Student: A lone proline sits within a helix at the binding site of this tail assembly chaperone, with several methionines nearby. How does a minibinder fit that surface?

The target sequence: MSQTTITINGNQYDLKVTFKFLSAFGIVKNDFENNIETMGNIVMGIVGGDPYALVKALSAMSGKDEETVQSDIENADDLDQVFESVENLLVTSPLTKTTVSKIIKPIKDMFDNMDKKMEEAMADKSLPASSNTPA

The starting binder: DREREERERRAAVFEKLAFTLAHQVFAAFIRRLRAAGGMDPEEYEELIGTFGDLMKDFERELNEALAELVDEYVARQRRRRR

This is the structural model for those sequences.
Amino acid sequence: MSQTTITINGNQYDLKVTFKFLSAFGIVKNDFENNIETMGNIVMGIVGGDPYALVKALSAMSGKDEETVQSDIENADDLDQVFESVENLLVTSPLTKTTVSKIIKPIKDMFDNMDKKMEEAMADKSLPASSNTPA
Amino acid sequence: DREREERERRAAVFEKLAFTLAHQVFAAFIRRLRAAGGMDPEEYEELIGTFGDLMKDFERELNEALAELVDEYVARQRRRRR
């Protein structure tokens, strides 16, 4: 059973994927297609860096209310490690790993490719003016 | 026959999911481009076209992964019943 402890804005979070987590997202007994669809949406939000998906996941994994989690995230310096911790729990937890391990790679690859294209576009704008601004 | 209909229904649901997720990623990219500003229309058009191709590949790959999950689930159910 996977679980971890992290700190966000000086506050400790004990994160665990439980049946309460599944219930918070509407994952229900004997509905295979709904459960796969819902898990895909969760993974997409976390991998894509959606702060609202992060708030919901952290609240469901820790038992803290969403307003508390929102405040901690708003005041945090860097959320990259927080997103990674949530992702790792989804990949390793017995309740989620079967689905998540199959779908997470294409999702990560797509976001990585899109980020790469955006970085290439931003790099062109950061070039010296004489190289990108014809007289 | 009933099994075939169930597989087709599942595939349709998963195809819609992959399409929806791909569009969420594309929408996020468009918002970031608008926030960045300073890119001329030709650059935006070319980049959007490139992302369109990436989104089609993503949709196909995700659909394949989801179809594998369904096949694996069905196979496990058959083994457990035997």

Tutor: It lays two helices against the site. All structures and binding effects here come from computation, and none from measurement.

Student: What happens with glutamine in place of the binder's Leu62?

Tutor: Predicted binding is reduced. Leu62, on the second helix, rests against the target's Ile103, and the variant has no reliable placement. A polar amide probably suits that greasy neighbor poorly.

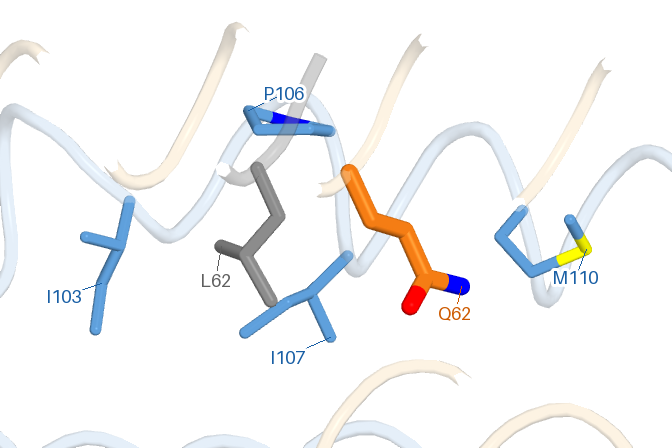
Glutamine in place of Leu62, overlaid on the earlier pose near Ile103 and Pro106, with the old side chain gray, the new one orange and target residues blue. The close-ups each come from a single predicted structure, whose polar contacts are dashed; some don't hold up in repeat predictions, and the text doesn't count them.

Student: And arginine in place of Phe51, with tryptophan in place of Phe58?

Tutor: The pair is predicted to be damaging. On the target, Phe51 covers Met114 and Lys117, while Phe58 covers Pro106, Ile107 and Met110. The model cannot dock the variant convincingly. Positive charge near Lys117 or the larger ring could be responsible.

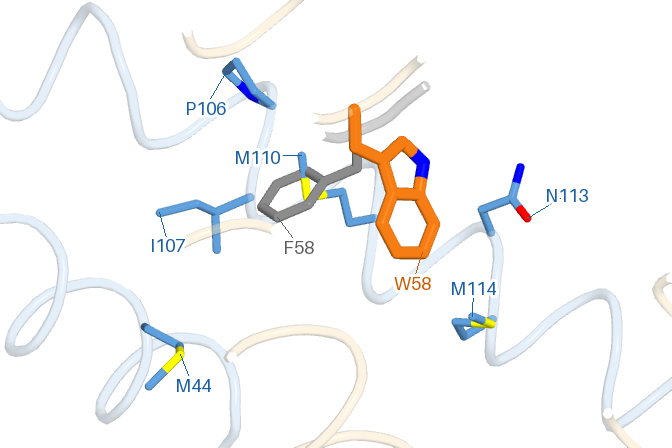
Tryptophan in place of Phe58, with the target's Pro106, Ile107 and Met110.

Student: What about phenylalanine in place of Glu61?

Tutor: That variant is less likely to bind, by the model. Glu61 only grazes the target's Pro106, so its contacts hardly explain why the pose becomes uncertain. The starting binder remains the working design.

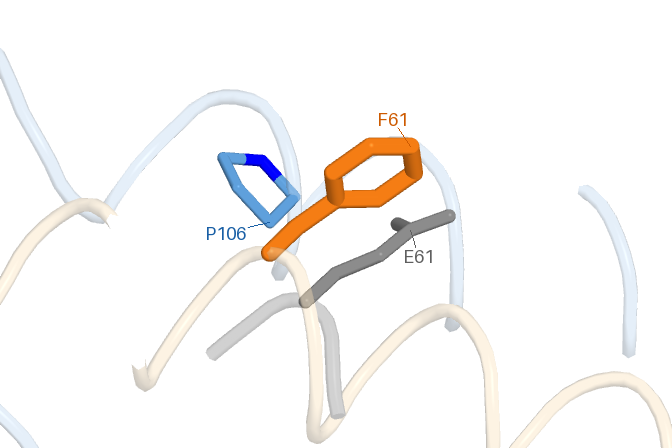
Phenylalanine in place of Glu61, beside the target's Pro106.

Student: On the first helix, how about lysine in place of Leu17 and tyrosine in place of Phe29?

Tutor: Predicted binding is improved, and this becomes the working design. Leu17 merely leaned on the target's Glu37, whereas lysine forms a salt bridge with it and also touches Glu33. Tyr29 keeps the old ring's contact with Met114, adds Phe111 and Asp115, and hydrogen bonds to Asp115 and the backbone there. The binder's Thr50 eases away from Lys117. Both mutations supply plausible polar partners, so neither takes sole credit.

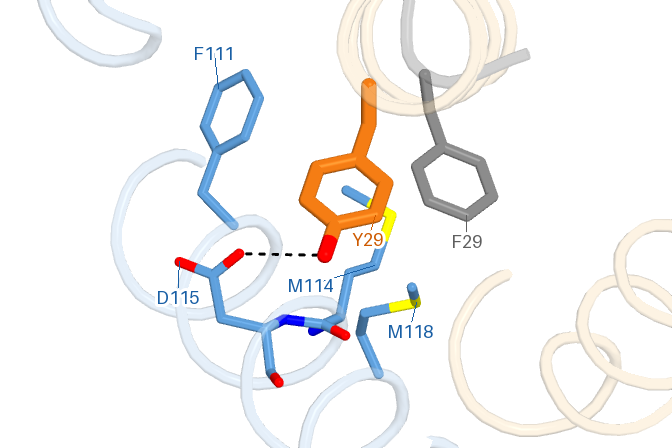
Tyrosine in place of Phe29 near the target's Phe111, Met114 and Asp115, with the old binder overlaid on the new pose.

Student: Threonine in place of Leu54, with valine in place of Tyr73?

Tutor: These are predicted to be tolerated, with little change, so the working design stays. Leu54 lies against the target's Met110, Asn113 and Lys117, which threonine only brushes. Valine still reaches Phe32, as tyrosine did. New hydrogen bonds, from the binder's Lys17 to Asn34 and its Arg76 to Thr98, may offset the looser fit.

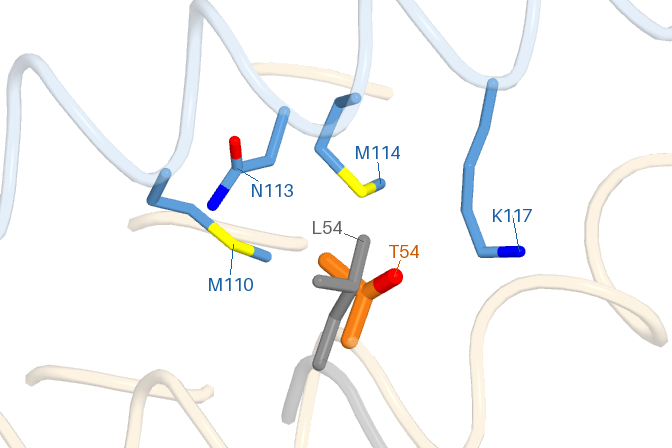
Threonine in place of Leu54, with the target's Met110, Asn113, Met114 and Lys117.

Student: Leucine in place of Thr50, and valine in place of Phe58?

Tutor: Predicted binding drops, and no dependable pose emerges. Thr50 has little contact with the target, so I suspect the short valine fails to span Pro106, Ile107 and Met110, though the mutations are not separated.

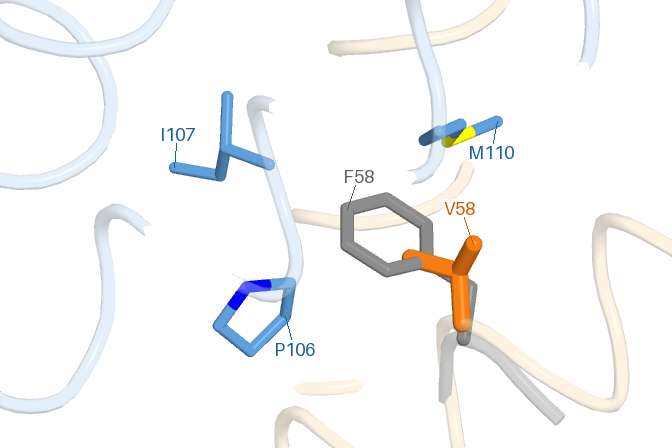
Valine in place of Phe58, facing the target's Pro106, Ile107 and Met110.

Student: What about histidine in place of Lys17, with tyrosine in place of Phe58?

Tutor: By the model, this variant is much less likely to bind. Its placement is unresolved. Histidine, shorter and mostly neutral, would struggle to keep the salt bridge to the target's Glu37, and tyrosine brings a hydroxyl to a nonpolar patch. Either could matter.

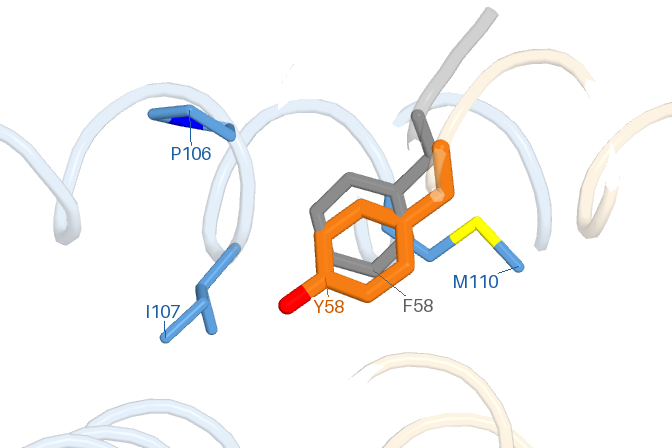
Tyrosine in place of Phe58, by the target's Pro106, Ile107 and Met110.

Student: Methionine in place of both Leu21 and Ala65?

Tutor: That is predicted to be severely damaging. Leu21 sits over the target's Gly40 and Ala65 against Lys102, and the variant finds no settled position. Longer side chains may crowd spots where the helices approach closely.

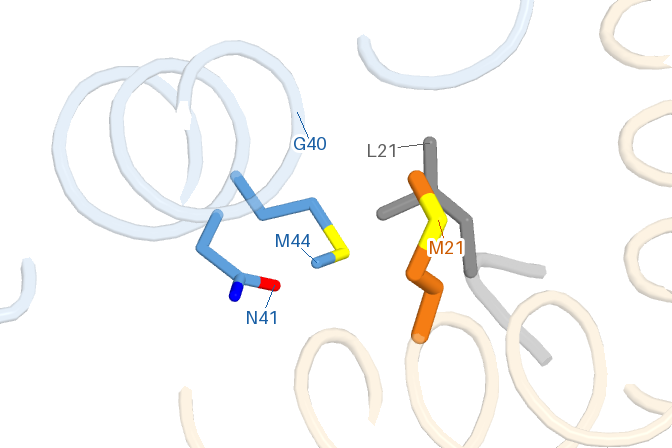
Methionine in place of Leu21, near the target's Gly40, Asn41 and Met44.

Student: Serine in place of Thr50, and histidine in place of Tyr73?

Tutor: The model predicts the pair to be advantageous, so both carry forward. Serine skims the target's Lys117 as threonine did, and histidine takes over the contact with Phe32. The binder's loop residue Met39 now meets Met122, but the contacts at the mutated positions do not explain the gain.

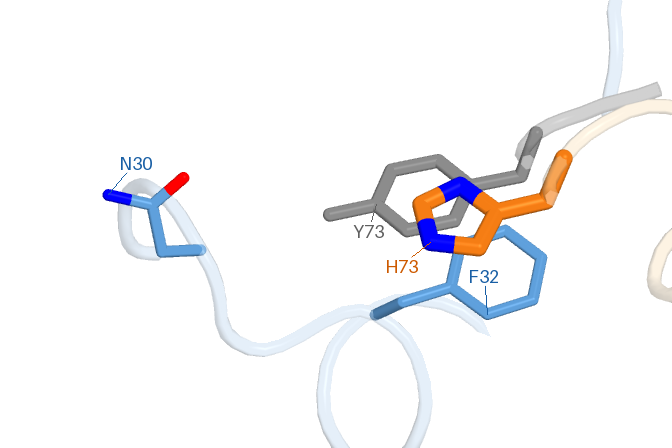
Histidine in place of Tyr73, with the target's Asn30 and Phe32.

Student: How does tryptophan in place of Leu33 fare?

Tutor: Predicted binding is reduced. Leu33 hardly reaches the target's Met118, while tryptophan presses against both Met118 and Met122. However, the binder's Arg32 loses its salt bridge to Asp115, Met39 leaves Met122, and Leu54 leaves Lys117. The big ring seems to gain contact at the expense of other residues.

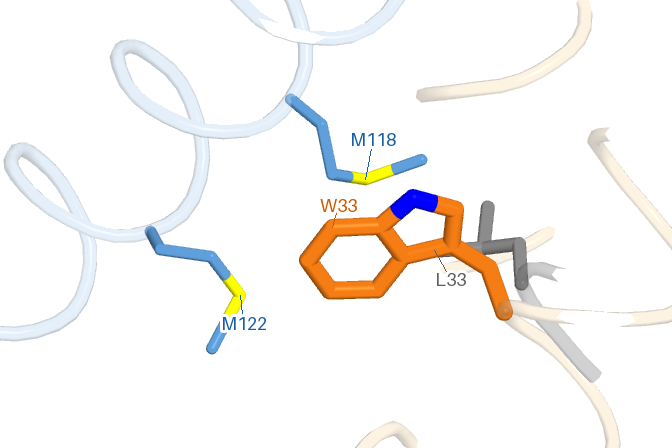
Tryptophan in place of Leu33, against the target's Met118 and Met122.

Student: And tryptophan in place of Phe58, alone?

Tutor: Predicted binding falls sharply, and this time one mutation is responsible. The model can no longer place the binder with any assurance. The target's Pro106, Ile107 and Met110 apparently suit a plain phenyl ring, which also fits the paired results with valine and tyrosine.

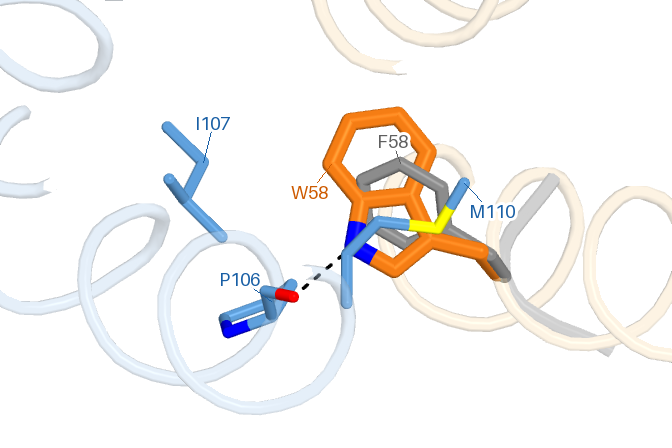
Tryptophan in place of Phe58, alongside the target's Pro106, Ile107 and Met110.

Student: Methionine in place of Lys17, with asparagine in place of Arg32?

Tutor: The variant is less likely to bind, by the model. Methionine touches the target's Glu33, Ile36 and Glu37, but cannot replace lysine's salt bridges to the glutamates. Asparagine loses arginine's bridge to Asp115 and its hydrogen bond to the Gly48 backbone. Removing positive charge beside acidic residues is the likely cost.

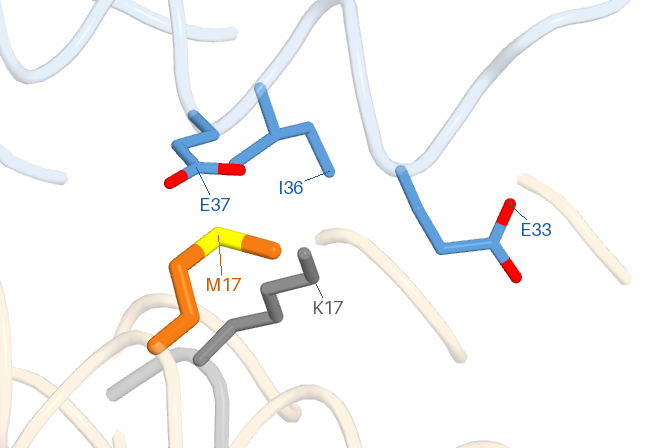
Methionine in place of Lys17, among the target's Glu33, Ile36 and Glu37.

Student: Tryptophan in place of Glu43, and phenylalanine in place of Leu54?

Tutor: Together they are predicted to be damaging. Tryptophan trades a salt bridge with the target's Lys125 for contact with Met118 and Met122. Phenylalanine touches the same residues as leucine. Some packing appears elsewhere, but the binder's Phe51 leaves Met114, Met39 leaves Met122, and Arg32 lets go of Gly48. The lost bridge or added bulk may be to blame.

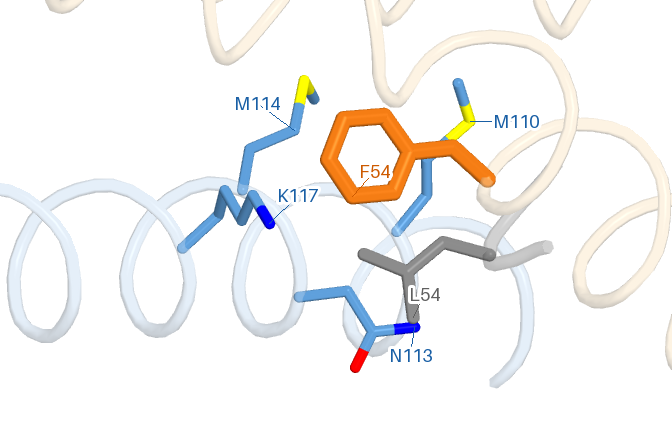
Phenylalanine in place of Leu54, with the target's Met110, Asn113, Met114 and Lys117.

Student: Alanine in place of Val25, with glutamate in place of Leu54?

Tutor: Predicted binding is reduced. Val25 reaches the target's Met44, Ile107 and Phe111, while alanine keeps only Met44. Glutamate gains a salt bridge to Lys117 but gives up Met110, Asn113 and Met114. The bridge apparently cannot repay the lost packing, and the working design stays.

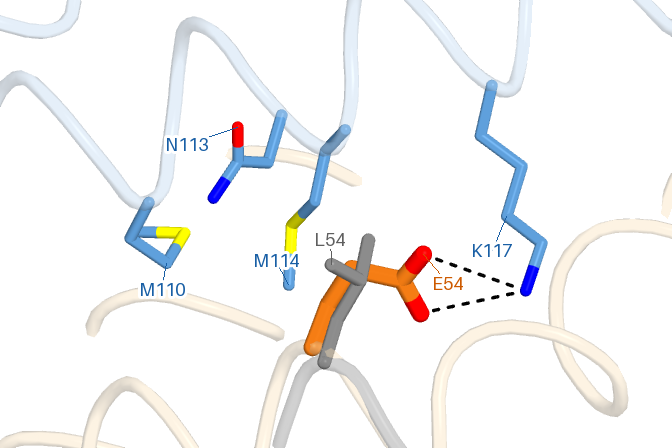
Glutamate in place of Leu54, near the target's Met110, Met114 and Lys117.

Student: What about valine in place of Phe14?

Tutor: Predicted binding is greatly improved, making this the working design. Phe14 lay against the target's Phe32, Glu33 and Ile36, yet valine makes no consistent contact. Meanwhile, the binder's Lys17 gains a hydrogen bond to Asn34, and Leu69 reaches Phe32. Perhaps the ring kept its neighbors from seating well.

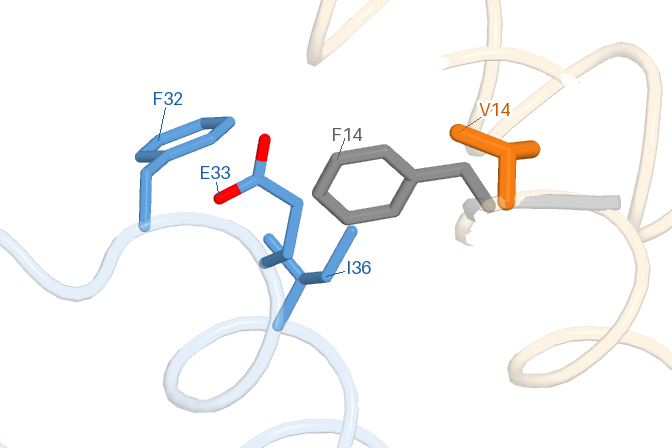
Valine in place of Phe14, with the target's Phe32, Glu33 and Ile36.

Student: Alanine in place of Val13, with glutamine in place of Leu62?

Tutor: The model makes this variant far less likely to bind, and its pose is doubtful. Val13 touches the target's Glu33, and Leu62 now only brushes Pro106. Since this glutamine was also unfavorable alone, leucine may help support the binder's own fold, though alanine could contribute too.

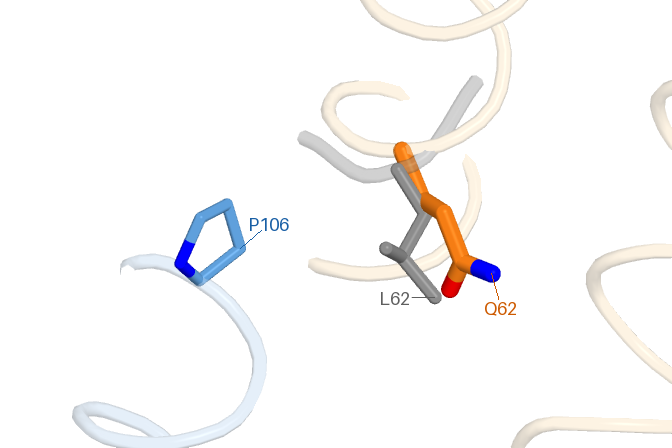
Glutamine in place of Leu62, overlaid on the earlier pose beside the target's Pro106.

Student: Which design comes out best?

Tutor: The one carrying Val14, Lys17, Tyr29, Ser50 and His73. Its interface is modelled with confidence, and its predicted binding is greatly improved over the start.

Its sequence: DREREERERRAAVVEKKAFTLAHQVFAAYIRRLRAAGGMDPEEYEELIGSFGDLMKDFERELNEALAELVDEHVARQRRRRR

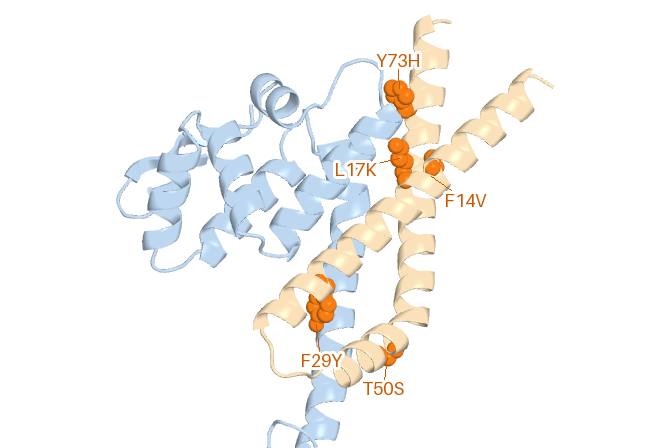
The final complex, with the target pale blue, the binder pale orange and the mutated side chains as orange spheres.

Student: So what does this target want from a binder?

Tutor: The predictions favor a closely fitted hydrophobic middle: the binder's Phe58 against Pro106, Ile107 and Met110, Val25 against Met44 and Phe111, Phe51 against Met114, and Leu21 over Gly40, with leucine kept at 62. Around it they favor polar partners: Lys17 for the target's Glu37, Tyr29 and Arg32 near Asp115, and Glu43 for Lys125, although that evidence comes from paired mutations. Position 14 does better with a small side chain, and 54 and 73 allow some variation. The predictions disfavor tryptophan at 33 or 58, phenylalanine at 61, glutamine at 62, and trading salt bridges for extra greasy contact.